The site considered here, on a bacterial toxin of the RelE/ParE family, poses a problem of mixed chemistry. Its largely helical surface sets hydrophobic side chains among acidic and basic ones, so a binder must cover the nonpolar patches without burying charges that have no partner. The binder is a nanobody, numbered sequentially along its chain, as is the target. All structures and outcomes are computed predictions, with no affinity measurement behind them.

Target sequence: MTISAKESVRKDLEDLFDKSEDRLRVWSAVVKAIEAGKYEHLKGNLRMFYRVRVGNYRAVFTRITGGVLVTRIADRKDVYKE

Starting nanobody: QVQLQESGGGLVQPGGSLRLSCAASGTTSSLFTMGWYRQAPGKERELVASIMIGFTPDYAESVEGRFTISRDNVKNTLYLQMNSLKPEDTAMYYCRDFNSDSWGQGTQVTVSS

This is the structural model for those sequences.
């Protein structure tokens, strides 16, 4: 399984965390959850997406050929805002 | 549980090169986010290079262009190629796995004429 992310996800992490160490820790937890199948399939207009929960944060991904593409990470209250 | 062991440090002249290795053992199936830190005497430990699966590597400004982080997934080994070494690179270098929050014991790099 290949795990990839949109360029904007690096900016999402930078917006959430001032310290690189916190960005690395949260990203590791997101990837671990995806590898473990710990995610929920979203419904309706978002049915091509899945949600990962890591503490107060949420990551959103979609499936692609051979893996997944993470498209967003945000605080739980903000994850569905475009 | 992950155990990390660094190697490859040593004494080198300015302008020289070293390659550090960090061999991972134990439960290694989840080594997705790792980094190299260094700590010089009297200074705070600093992150100098990191690798996050899904992204290109990231570097501290002080080492960008001179250091290259890489990972061999078959051997579960993280590398730090250090080129154009300077006296200010002298430090104990530590490898860290962010998934298990594990650290190695460190390997000393000394750059001196």
């Amino acid at each position: 399984m290949t795990i990839s992310a949109k360029e904007s996800v690096r900016k999402d992490l930078e917006d959430l965390f001032d310290k690189s160490e916190d960005r690395l820790r949260v990203w590791s937890a997101v990837v671990k959850a995806i590898e473990a199948g710990k995610y929920e399939h979203l419904k309706g207009n978002l049915r091509m997406f899945y949600r990962v929960r890591v503490g107060n944060y949420r990551a959103v991904f979609t499936r692609i050929t051979g893996g997944v593409l993470v498209t967003r990470i945000a605080d739980r209250k903000d994850v569905y805002k475009e | 549980q992950v155990q990390l062991q660094e190697s490859g440090g040593g004494l080198v002249q300015p302008g020289g090169s070293l390659r550090l290795s960090c061999a991972a053992s134990g439960t290694t199936s989840s080594l997705f986010t790792m980094g190299w830190y260094r700590q010089a005497p009297g200074k705070e430990r600093e992150l100098v290079a990191s690798i996050m699966i899904g992204f290109t590597p990231d570097y501290a400004e002080s080492v960008e262009g001179r250091f290259t982080i890489s990972r061999d997934n078959v051997k579960n080994t993280l590398y730090l190629q250090m080129n154009s070494l300077k006296p200010e690179d002298t430090a104990m270098y530590y490898c860290r796995d962010f998934n298990s929050d594990s650290w190695g014991q460190g390997t000393q790099v000394t750059v001196s004429s």

In the starting model, the nanobody's Phe32 and Thr33 in CDR1 lie along the target helix that carries Leu24, Ser28, Val31 and Glu35. In CDR2, Met52 and Ile53 meet the target's Trp27, while Phe55 sits among its Ala5, Val9, Arg10, Leu13 and Trp27. Arg96, Phe98 and Asn99 in CDR3 face the target between Glu21 and Lys32. Each step makes substitutions in the nanobody and is compared with the parent sequence, the best design up to that point.

Thr56 to Ser with Asn99 to Ala yields a predicted tighter binder. Ser56 retains the backbone hydrogen bond to the target's Arg10. Ala99 gives up a backbone hydrogen bond to target Ser28 and only grazes that residue and target Lys32. These contacts do not explain the gain, and neither substitution can be credited alone. Both enter the parent sequence.

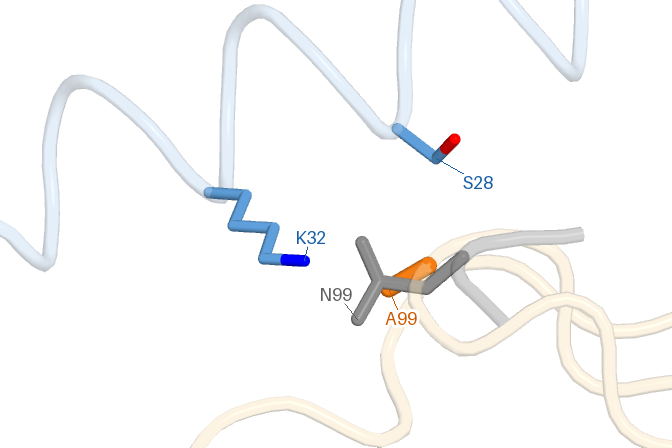
Asn99 to Ala beside target Ser28 and Lys32, with the old side chain gray, the new one orange and target residues blue. Throughout, dashed lines are the polar contacts of just the one model drawn; the text counts only contacts that most of the models share.

Once Phe32 to Tyr and Phe98 to Leu are made, the binder is expected to grip more loosely. Tyr32 hydrogen-bonds to the target's Glu35 and spreads over its Ser28, Val31 and Lys32, while Leu98 keeps the contact with target Leu24. The richer contacts do not account for the decline, and the pair is discarded.

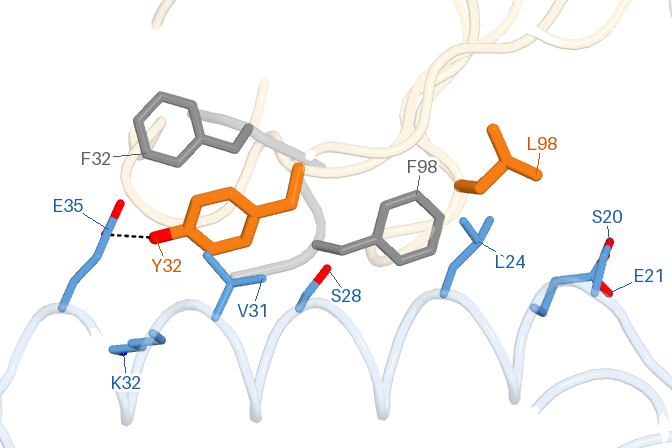
Phe32 to Tyr and Phe98 to Leu, with target Glu21, Leu24, Val31 and Glu35.

The variant combining Phe55 to Tyr and Phe98 to Gln is predicted to bind far worse. No reliable complex emerges, so its contacts cannot be read. Both substitutions put polar groups where phenyl rings lay against nonpolar target surface, which may carry a desolvation cost. The parent stands.

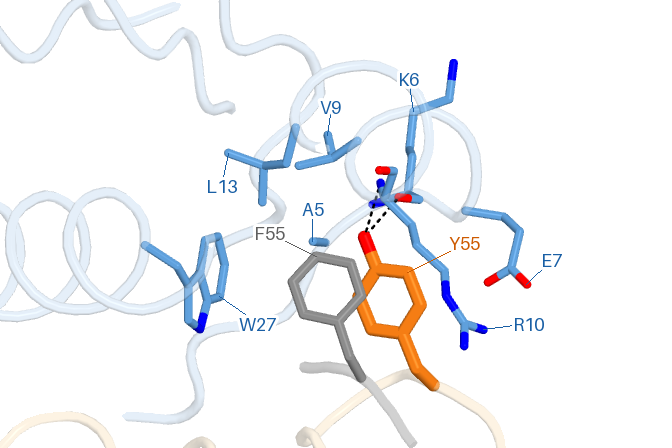
Phe55 to Tyr among target Val9, Arg10, Leu13 and Trp27.

Arg96 to Lys with Ala99 to Tyr may leave the binder about as potent as the parent, by prediction. Lys96 loses the parent's salt bridge to target Glu21 and remains near the like charge of target Arg25. Tyr99 reaches the target's Lys32 and hydrogen-bonds to its Glu35. Gains and losses may cancel, and neither substitution is kept.

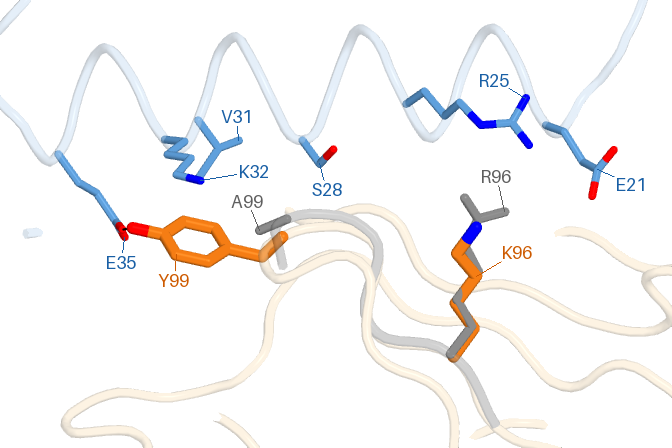
Arg96 to Lys and Ala99 to Tyr, with target Glu21, Arg25, Lys32 and Glu35.

Ser50 to Thr with Phe55 to Val yields a much looser binder in the model, with no dependable placement. Valine may be too short to span the patch that Phe55 covers, or threonine may crowd target Leu24, which Ser50 already touches. Both are dropped.

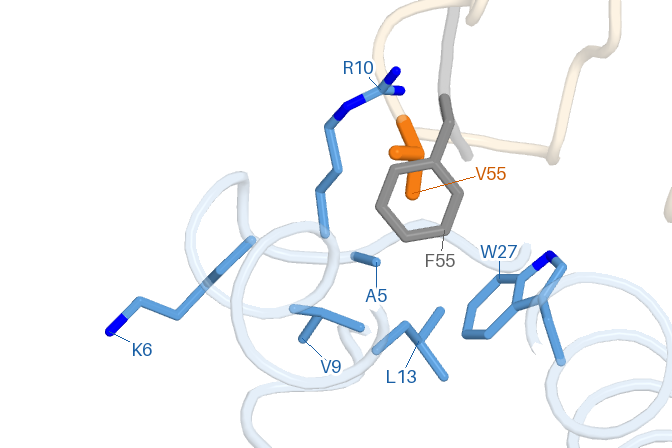
Phe55 to Val among target Ala5, Val9, Leu13 and Trp27.

With Phe32 to Met and Ser50 to Ile in place, the predicted grip is far looser. The binding mode is again unresolved, and the parent is retained. Both enlargements of Ser50 accompany such a result, suggesting little room beside target Leu24, although neither is tested alone.

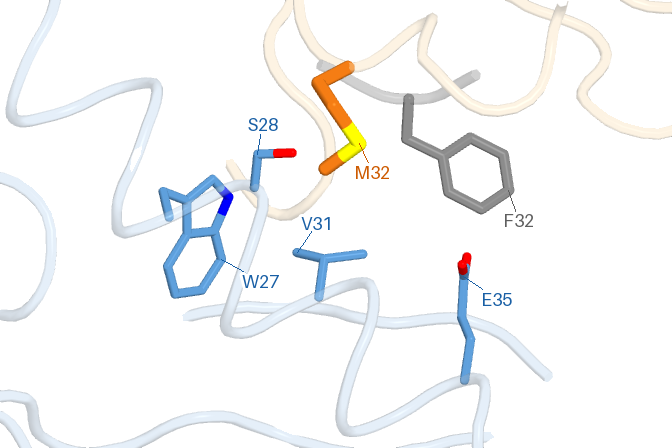
Phe32 to Met near target Val31 and Glu35.

The Phe55 to Met, Ala99 to Asn variant is computed to bind about as well. Met55 touches the same target residues as the ring did, and Asn99 restores hydrogen bonding to target Ser28. A long, flexible hydrophobe therefore appears adequate at position 55, but the parent is unchanged.

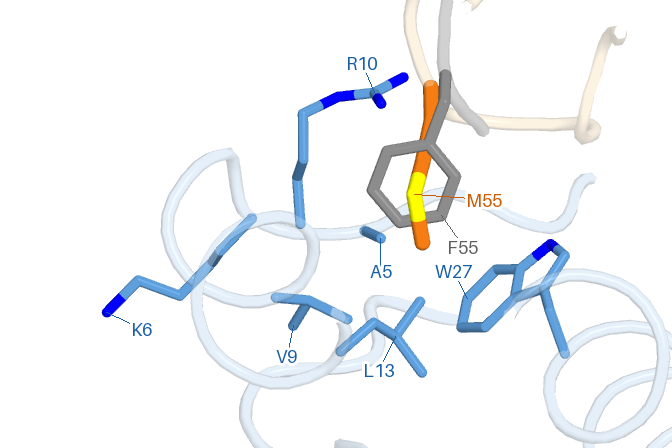
Phe55 to Met among target Val9, Arg10, Leu13 and Trp27.

Thr33 to Ser may render the binder more potent, according to the prediction. Threonine simply rested against the target's Leu24 and Ser28. Serine stays against Leu24 and adds hydrogen bonds to its backbone and to Ser28, while the neighboring Phe32 gains contact with target Lys32. Removing the methyl group plausibly frees the hydroxyl to engage the helix. Ser33 is carried forward.

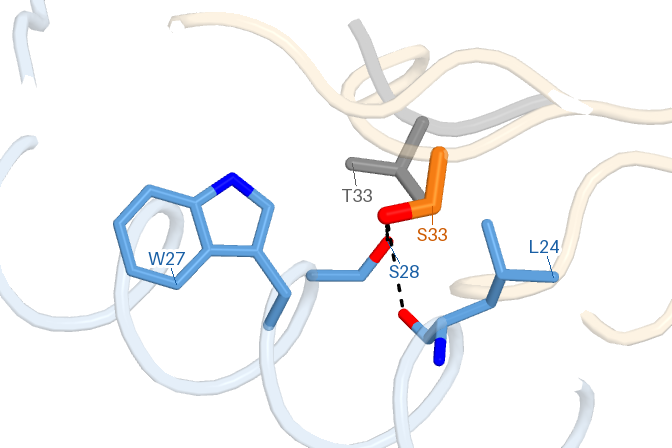
Thr33 to Ser beside target Leu24, Trp27 and Ser28.

Phe32 to Lys with Ile53 to Glu yields a predicted looser binder. The new lysine forms a salt bridge with target Glu35, but both positions lose contact with target Val31, and Ser33 loses its hold on target Leu24 and its backbone bond to target Ser28. A carboxylate at position 53 probably suits this nonpolar surface poorly. The pair is rejected.

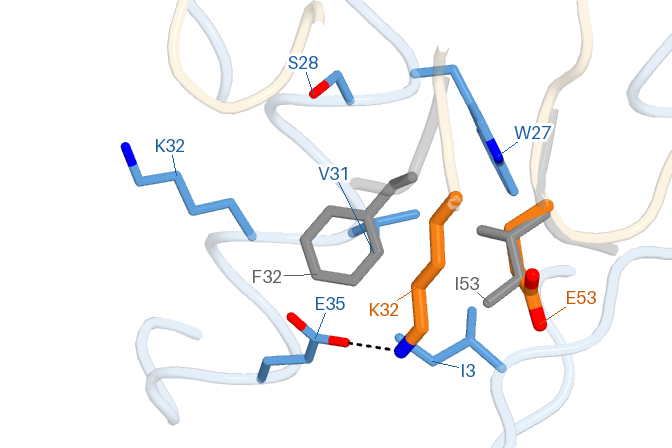
Phe32 to Lys and Ile53 to Glu, with target Ile3, Trp27, Val31 and Glu35.

Once Phe32 to Met is made alone, the modelled grip loosens. Methionine keeps the target's Val31 but no longer reaches its Lys32 or Glu35, and Ser33 suffers the same losses as in the preceding step. The serine's bonding may thus depend on its neighbor. The parent remains.

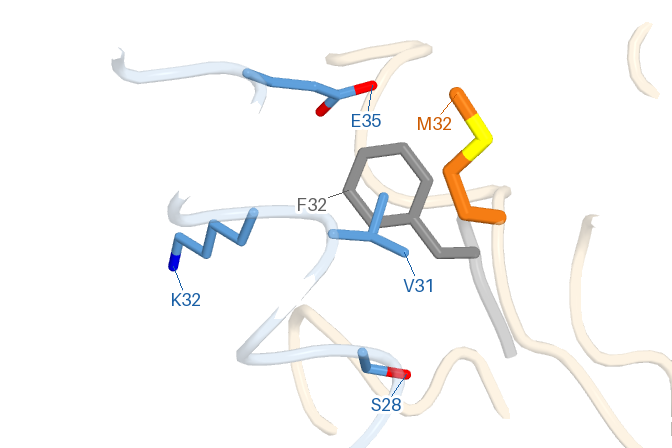
Phe32 to Met, with target Ser28, Val31, Lys32 and Glu35.

The Phe32 to Lys, Ser33 to Val variant is predicted to bind far better. The binder's Lys32 lies against target Glu35 and forms a salt bridge with it. Val33 exchanges the serine's hydrogen bonds for close contact with target Leu24 and Ser28. Elsewhere, Ile53 reaches target Ile3, and the backbone of Ala99 bonds to the target's Ser28 and Lys32. Since the lysine fared poorly alongside Ser33 and Glu53, the benefit appears to depend on context, perhaps because valine needs no precise hydrogen-bond geometry. Both substitutions join the parent sequence.

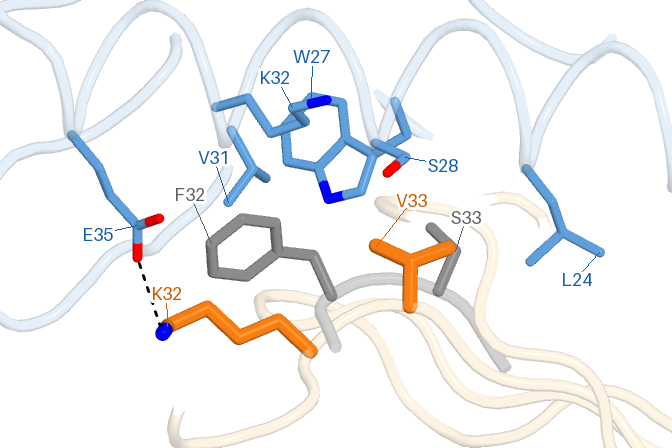
Phe32 to Lys and Ser33 to Val, with target Leu24, Ser28, Val31 and Glu35.

Phe55 to Tyr with Phe98 to Thr may make the binder far less potent, as computed. No credible arrangement is found, and the pair is dropped. As in the earlier Tyr55 variant, a polar residue also replaces Phe98, so the tyrosine hydroxyl is suspect without being isolated.

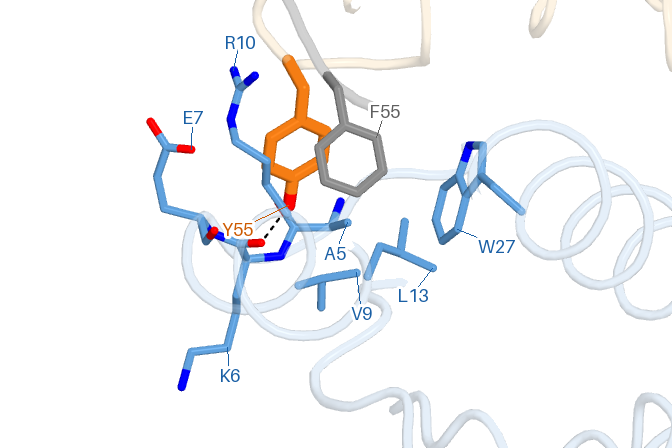
Phe55 to Tyr, with target Ala5, Val9, Leu13 and Trp27.

Met52 to Gly with Gly54 to Val yields a much looser predicted binder. Glycine abandons the methionine's contacts with target Leu24 and Trp27. Val54 meets the target's Ala5 and Trp27, but Ile53 loses its backbone bond to Trp27 and its contact with target Val31, and Phe55 leaves Ala5. The loop seems to be displaced, and neither substitution survives.

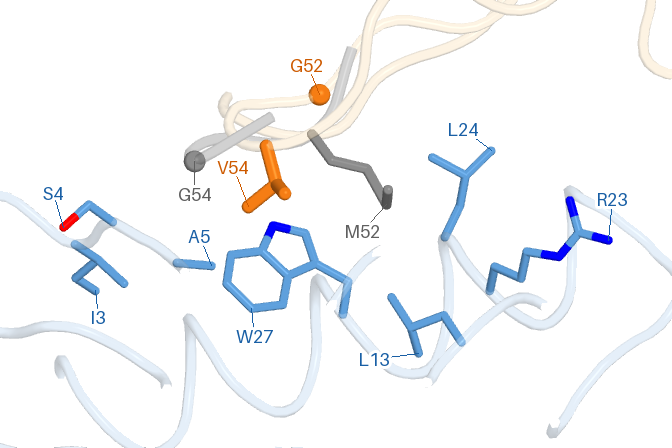
Met52 to Gly and Gly54 to Val, with target Ala5, Leu24 and Trp27.

After Ile51 to Val and Phe98 to Asn, the binder is expected to hold more loosely. Position 51 only brushes target Leu24 in either form. Asn98 keeps Leu24 but loses the ring's contact with target Glu21, so reduced coverage is the likelier cause. The parent is kept.

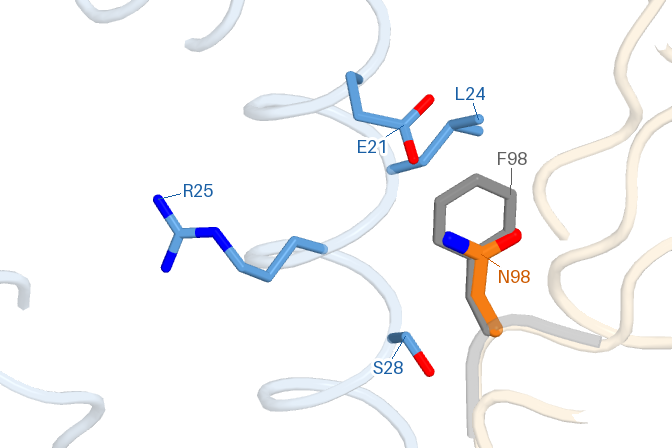
Phe98 to Asn near target Glu21, Leu24 and Arg25.

The Phe55 to Leu variant binds about as well in the model. Leucine covers the same target patch except for Leu13, while Val33 gains target Trp27 and Asp58 forms a salt bridge with target Arg23. Aromaticity appears dispensable here, although the substitution is not adopted.

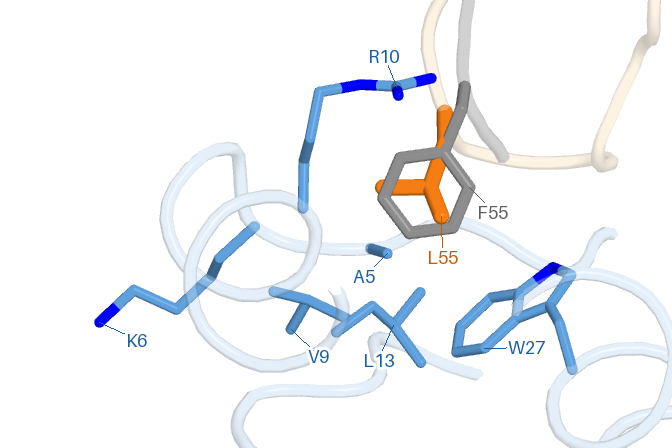
Phe55 to Leu among target Val9, Arg10, Leu13 and Trp27.

Phe55 to Leu with Arg96 to Lys may leave predicted potency about equal to the parent's. Leu55 holds the target's Ala5, Val9 and Trp27, and Lys96 makes no persistent contact. Losing attraction to target Glu21 may be offset by escaping repulsion from target Arg25. The parent again stands.

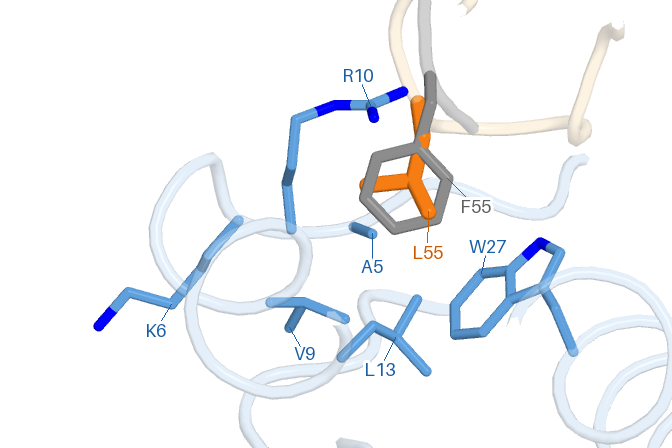
Phe55 to Leu, with target Ala5, Val9 and Trp27.

Gly54 to Asp with Arg96 to Lys yields a far looser binder by computation. Asp54, like glycine, only skims the target's Ile3, Ser4 and Ala5, yet Ile53 loses target Ile3 and its backbone bond to target Trp27. Because Lys96 was tolerated earlier, the aspartate is the probable cause, perhaps by disturbing a turn that relies on glycine. Neither is retained.

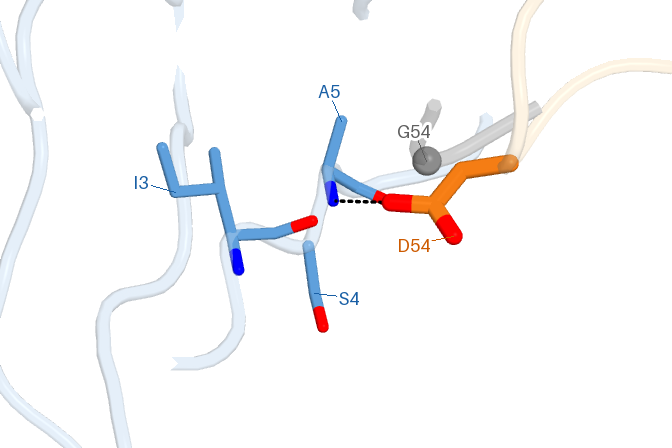
Gly54 to Asp beside target Ile3, Ser4 and Ala5.

Once Phe55 to Glu and Arg96 to Leu are made, the expected grip is much looser. The complex cannot be modelled with confidence, and the pair is discarded. Leucine cannot pair with target Glu21, and glutamate brings charge into a mostly hydrophobic patch, for which nearby target Arg10 may not compensate.

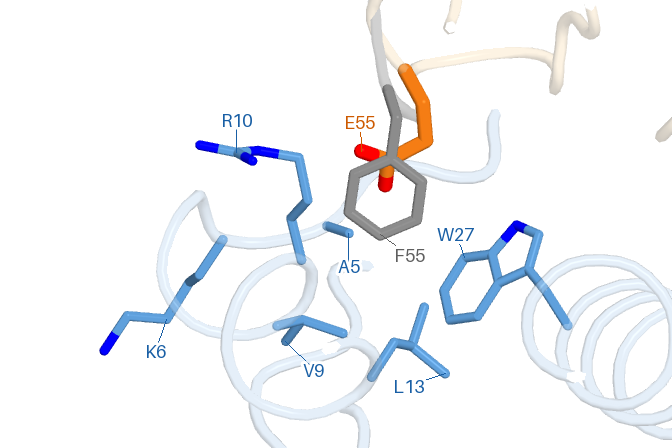
Phe55 to Glu, laid onto the earlier design's pose, among target Val9, Arg10, Leu13 and Trp27.

The best design overall carries Phe32 to Lys, Thr33 to Val, Thr56 to Ser and Asn99 to Ala. It is predicted to bind far better than the starting nanobody, through a confidently modelled interface.

Final nanobody: QVQLQESGGGLVQPGGSLRLSCAASGTTSSLKVMGWYRQAPGKERELVASIMIGFSPDYAESVEGRFTISRDNVKNTLYLQMNSLKPEDTAMYYCRDFASDSWGQGTQVTVSS

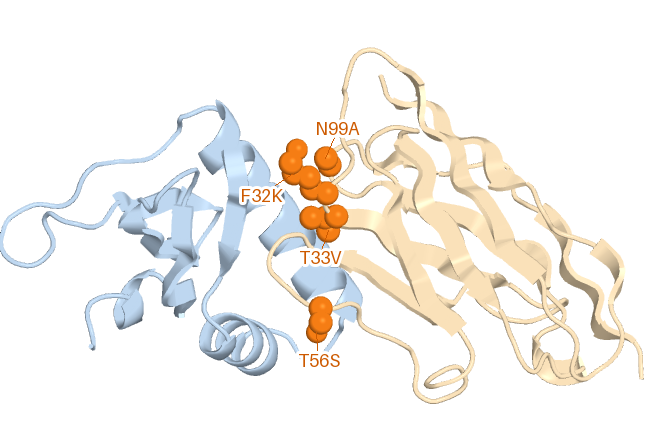
The whole final complex, with the target pale blue, the binder pale orange and side chains that differ from the start as orange spheres.

The predictions favor a hydrophobic center with charge pairing at its edge. Binder position 55 suits a sizable nonpolar side chain, whether Phe, Leu or Met, against the target's Ala5, Val9 and Trp27. Met52, Ile53 and Phe98 are best retained to cover target Leu24, Trp27, Val31 and Glu21. Lys32 and Val33 are favored together, pairing with target Glu35 and resting on target Leu24 and Ser28. Positions 96 and 99 appear more permissive. The predictions disfavor variants that enlarge Ser50, replace Gly54, strip the side chain from Met52, or put polar or acidic groups at positions 53, 55 and 98, although each of these was seen only alongside another substitution.